The target was gamma-crystallin M3-like, from Euteleosteomorpha.

Target sequence: MTSSSMNMGRVVFFEDRNFQGRSYESSSDCADMSSYLNRCQSCKVERGCFMVYDRTNYMGNQFFLKRGDYSDYQSMMGMSDCIKSCRMIPMVSTQPITAQH

Starting binder sequence: FEELLEEIIELSVKAFAEDDPEVDEEKLKREMLKLGRKLVKKAKRKDYSKEQKEIAKRRLMNFVKNLMFFAGYANDGELIKEVKRQIDEVAQ

All structures and effects on binding described here came from computational prediction, not from experiment.

The first trial, Asp19Glu, lengthened a binder loop residue that formed a salt bridge with target Lys66. The change was expected to leave binding as it was. Glutamate kept the bridge, suggesting that either acid suited this lysine, and the starting design remained the template.

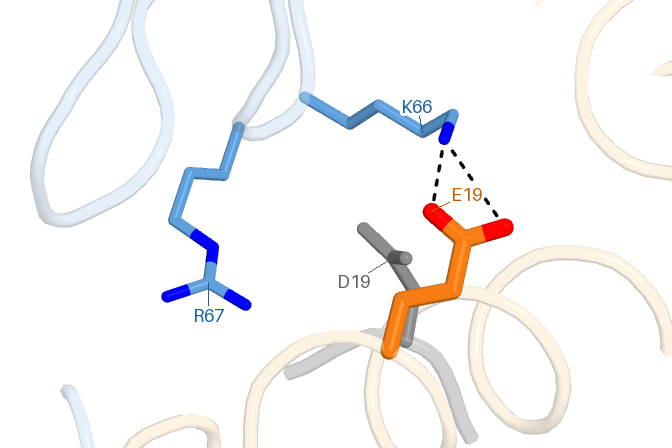
Asp19Glu beside target Lys66 and Arg67, with the old side chain gray, the new one orange and target residues blue. The close-ups each come from a single predicted structure, whose polar contacts are dashed; some don't hold up in repeat predictions, and the text doesn't count them.

Arg59Tyr replaced a residue of the binder's third helix that lay against target Gly60 and Asn61. Its predicted effect on binding was neutral. The binder adopted a different pose, with tyrosine packing on target Gln62 and making a backbone hydrogen bond to it, perhaps offsetting the lost contacts.

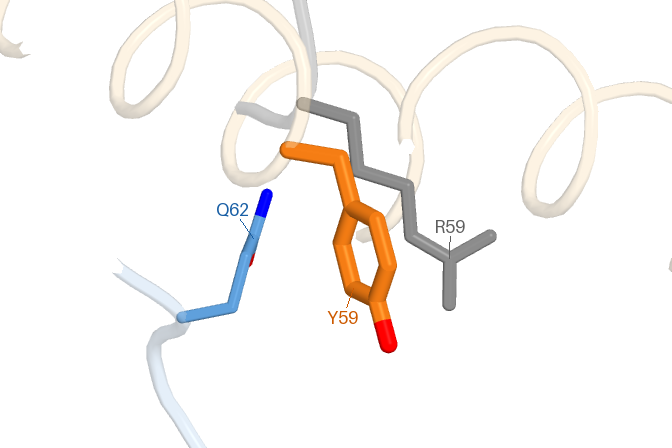
Arg59Tyr near target Gln62, with the old binder superposed on the new pose.

Asn66Trp altered a third-helix residue that touched target Phe63 and Phe64 and hydrogen-bonded to the Phe64 backbone. The modelled interface was plausibly far less stable. No reliable pose emerged; tryptophan probably could neither fit nor reproduce that bond.

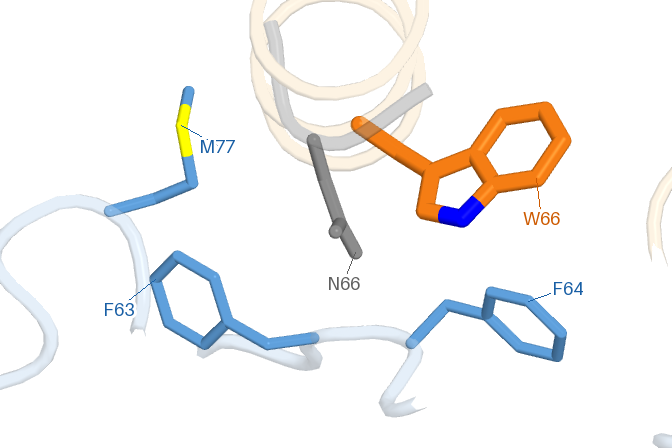
Asn66Trp with target Phe63, Phe64 and Met77.

Val23Tyr enlarged a loop residue resting on target Met91. Binding was expected to stay about the same. Tyrosine instead met target Gly48 and Cys49 and hydrogen-bonded to the backbones of Gly48 and Arg67, apparently an even exchange.

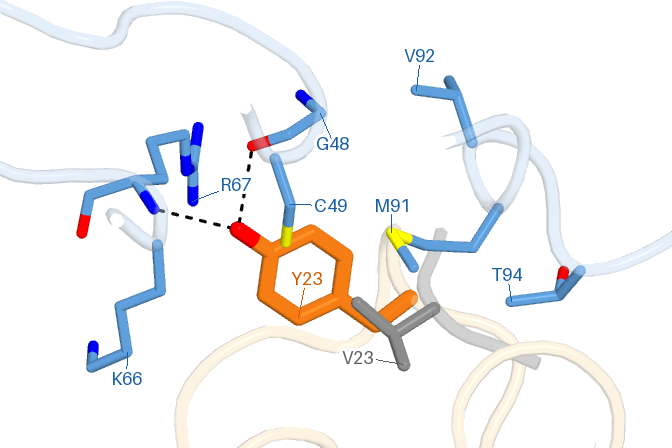
Val23Tyr among target residues including Gly48, Cys49, Arg67 and Met91.

Asn62Leu changed a third-helix residue that contacted target Phe63. The computed effect on binding was positive, and this design became the template. Leucine reached both Asn61 and Phe63 of the target, while binder Phe16 gained contacts with target Cys49 and Leu65. A nonpolar side chain probably suited the aromatic neighbour better.

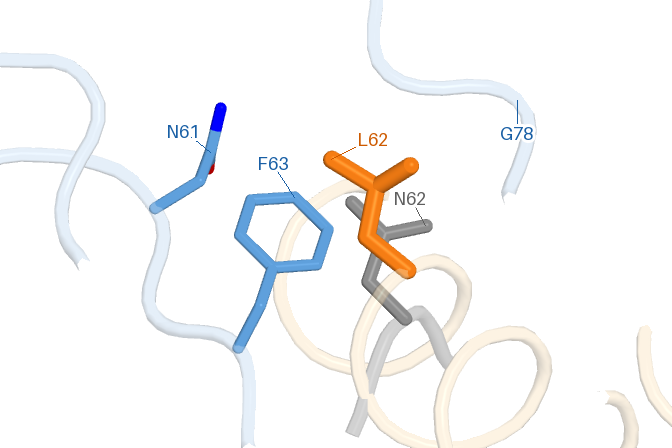
Asn62Leu with target Asn61, Phe63 and Gly78.

Met61Phe concerned a third-helix residue with no consistent target contact. The predicted interface was plausibly less stable. Phenylalanine made no steady contact either, but binder Phe16 lost target Cys49 and Leu65, and binder Leu35 lost target Gln62. The ring may have disturbed the binder's own packing.

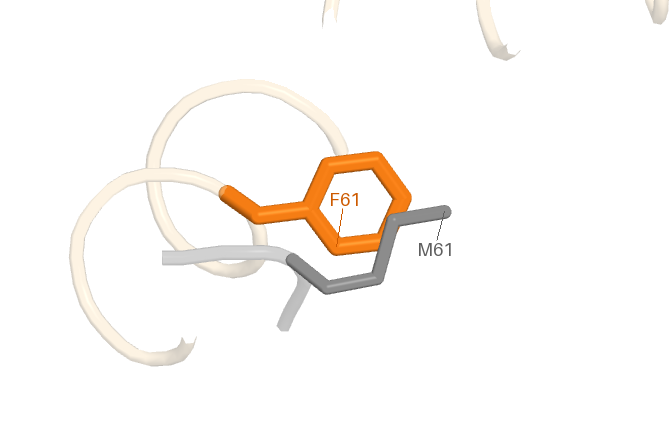
Met61Phe, with no target residue close enough to draw.

Glu31Gly removed a second-helix side chain that only grazed target Phe64 and Ile89. It was expected to weaken binding greatly. Glycine had no steady contact, and binder Phe16, Asp19 and Lys27 each lost an interaction. Glycine's flexibility may have loosened the helix.

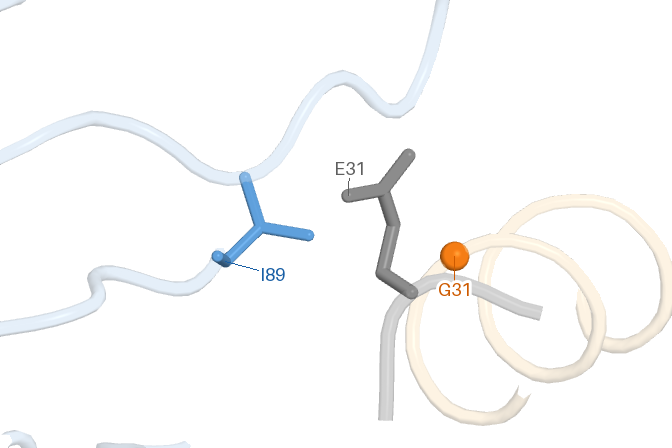
Glu31Gly near target Ile89.

Phe69Leu reduced a third-helix residue packed against target Met76 and Met77. The modelled effect on binding was neutral. Leucine only brushed the methionines, while binder Asp20 gained a hydrogen bond to the target Gly48 backbone. Close packing at position 69 thus seemed dispensable.

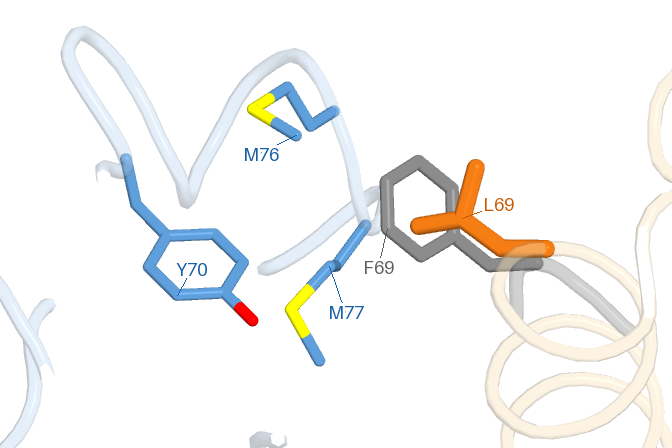
Phe69Leu with target Tyr70, Met76 and Met77.

Leu35Ala shortened a second-helix residue touching target Gln62 and Phe64. The predicted interface was about as stable as before. Alanine retained only Phe64, suggesting that the glutamine contact contributed little.

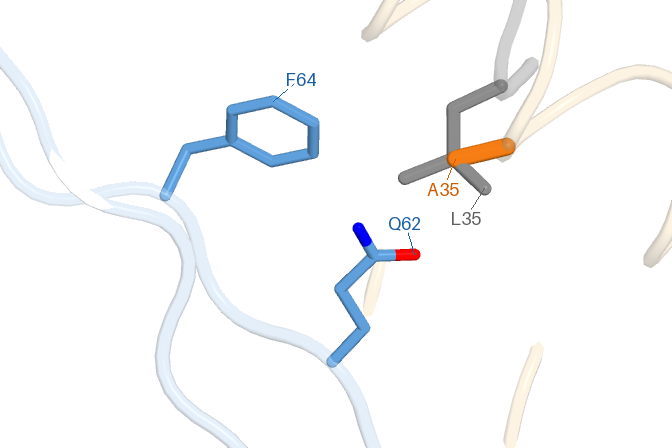
Leu35Ala with target Gln62 and Phe64.

Lys27Val replaced a second-helix residue that lay on target Pro90 and Met91 and hydrogen-bonded to the Pro90 backbone. It was expected to improve binding and was carried into the template. Valine kept only the packing on Pro90. A compact nonpolar group may have suited the proline ring, although the contacts alone did not explain the gain.

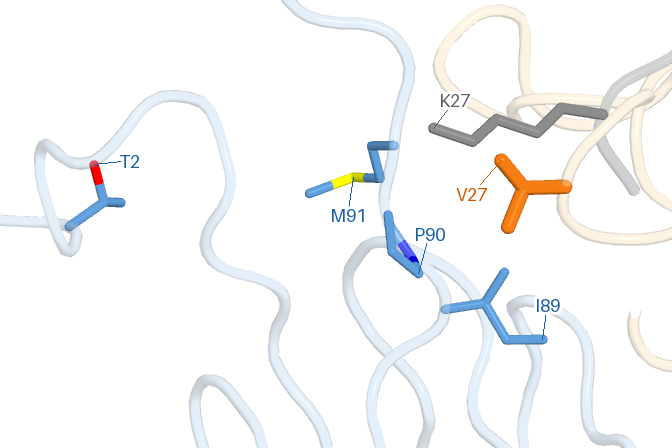
Lys27Val with target Thr2, Ile89, Pro90 and Met91.

Glu31Val returned to binder position 31, where glutamate now packed on target Met51 and Phe64. The predicted effect on binding was strongly negative. Valine merely skimmed target Ile89 and Pro90, and binder Glu22 and Asp24 lost contacts in the target's Met91–Val92 loop. Like glycine, valine lacks glutamate's reach and charge and favors helices less, any of which could have mattered.

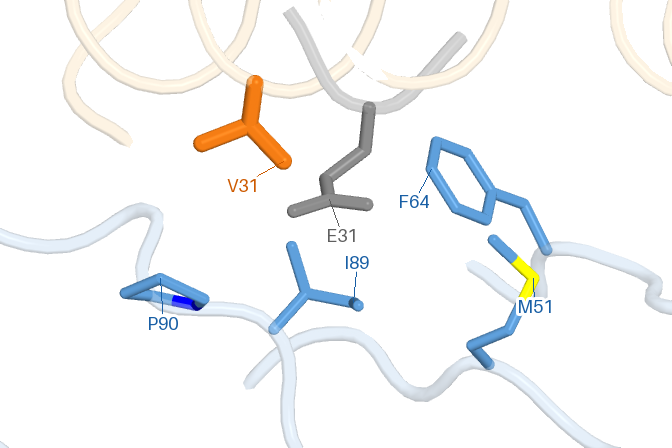
Glu31Val with target Met51, Phe64, Ile89 and Pro90.

Leu11Ala trimmed a first-helix residue that had no stable contact with the target. The computed interface was plausibly as stable as before. Alanine also stayed clear of the target, and the binder apparently tolerated the lost bulk.

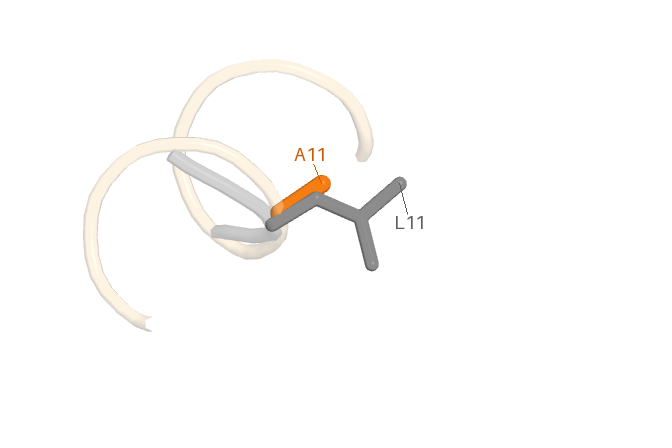
Leu11Ala, with no target residue within drawing range.

Phe70His changed a third-helix residue contacting target Leu65, Lys66, Tyr70 and Met77. Binding was expected to remain much the same. Histidine lost Met77 but kept the others and hydrogen-bonded to the target Phe64 backbone, which may have compensated for its smaller, more polar ring.

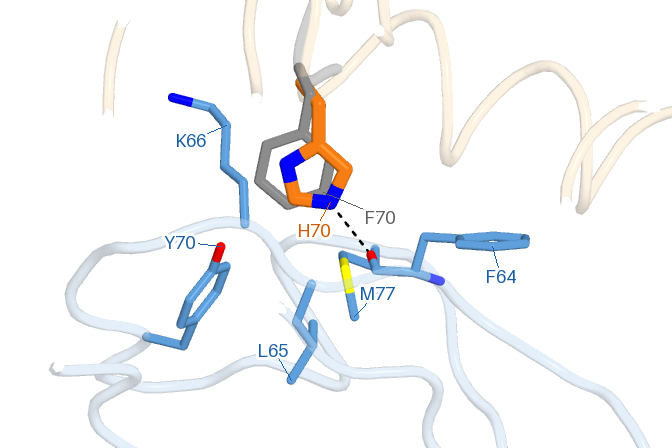
Phe70His with target Phe64, Leu65, Lys66, Tyr70 and Met77.

Asn66Tyr replaced the binder asparagine that still touched target Phe63 and bonded to the target Phe64 backbone. The modelled effect on binding was strongly negative. As with tryptophan, no dependable pose was found, suggesting that a small polar side chain fitted here and a large ring did not.

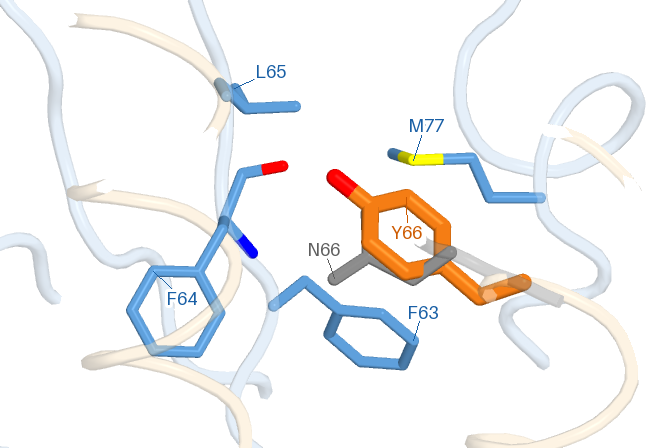
Asn66Tyr superposed on the earlier design's pose, with target Phe63, Phe64, Leu65 and Met77.

Phe16Val shrank a first-helix residue that spanned target Cys49, Phe64, Leu65 and Lys66. The predicted interface was plausibly less stable. Valine held only Phe64 and Lys66, and binder Glu22 and Asp24 lost their packing on target Met91. The larger ring was probably needed to cover this mostly nonpolar patch.

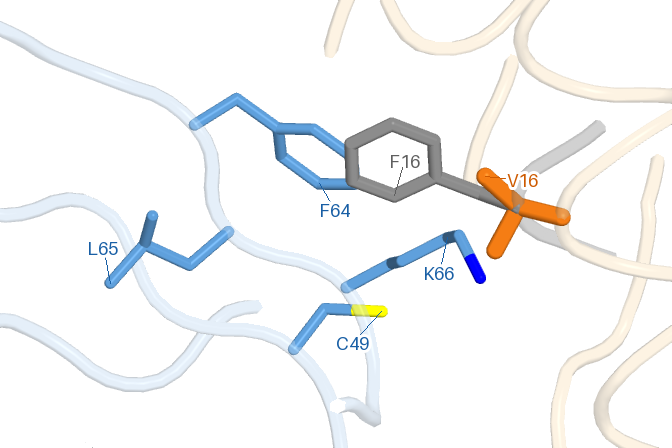
Phe16Val with target Cys49, Phe64, Leu65 and Lys66.

Phe1Met exchanged the binder's N-terminal residue, which made no lasting target contact. It was expected to improve binding, and the variant became the template. Methionine made no such contact either, leaving the gain unexplained.

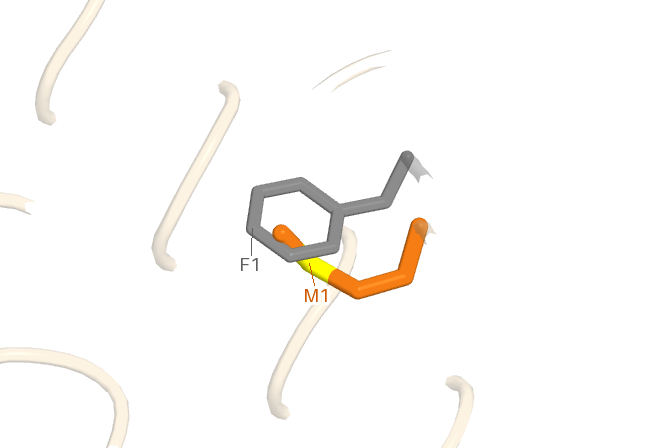
Phe1Met, with no target residue near enough to show.

Arg59Thr replaced the binder arginine, by then hydrogen-bonded to target Asn61. The computed effect on binding was strongly negative, and no pose could be assigned with confidence. Since tyrosine had been tolerated in an earlier template, threonine's short reach or poor fit to a helix was a likelier cause than the lost charge.

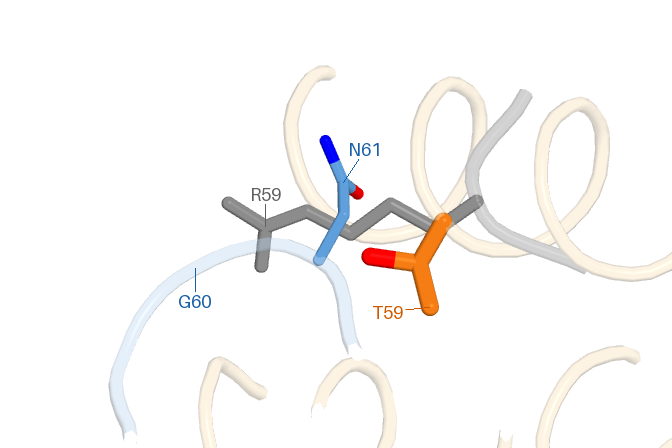
Arg59Thr superposed on the earlier design's pose, with target Gly60 and Asn61.

Val27Ala shortened the binder residue resting on target Pro90. The modelled interface was about as stable as before. Alanine still packed on the proline, so a small nonpolar group appeared sufficient; the template kept valine.

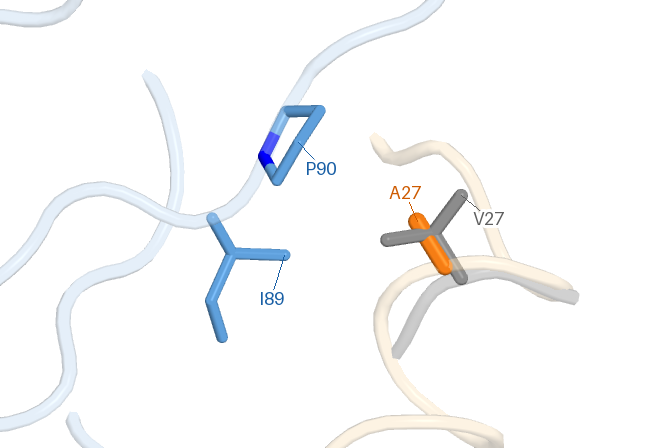
Val27Ala with target Ile89 and Pro90.

The best design carried Phe1Met + Lys27Val + Asn62Leu. It was predicted to bind far better than the starting design, through a confidently modelled interface.

Final binder sequence: MEELLEEIIELSVKAFAEDDPEVDEEVLKREMLKLGRKLVKKAKRKDYSKEQKEIAKRRLMLFVKNLMFFAGYANDGELIKEVKRQIDEVAQ

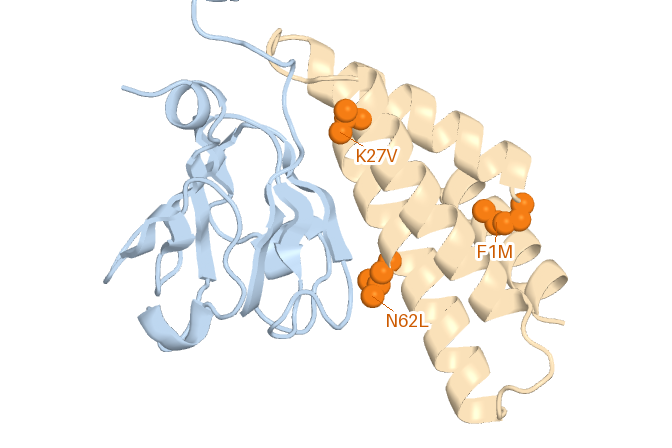
The final complex, with the target pale blue, the binder pale orange and side chains differing from the start as orange spheres.

Overall, the predictions favored a binder that covered the strand around target Phe64 with mostly nonpolar side chains: a large ring at binder position 16, supported by Leu28, Met32 and Phe63. Beside these they favored asparagine at binder position 66, bonded to the target Phe64 backbone, glutamate at 31, and a long side chain at 59, with arginine reaching target Asn61. Binder position 27 preferred a small nonpolar residue against target Pro90. Leucine was preferred to asparagine at 62, although it was not among the final model's steady contacts, and the benefit of methionine at position 1 had no evident cause.

Along the binder loop, Asp20 and Glu22 paired with target Arg67 and Arg47, respectively, though neither acid was varied. Binder Phe69 and Phe70 covered the area around target Met77 but tolerated leucine and histidine, respectively, and positions 11, 19, 23 and 35 also accepted the substitutions tried. The predictions argued most strongly against large aromatics at binder position 66, glycine or valine at 31 and threonine at 59, and also against valine at 16 and phenylalanine at 61.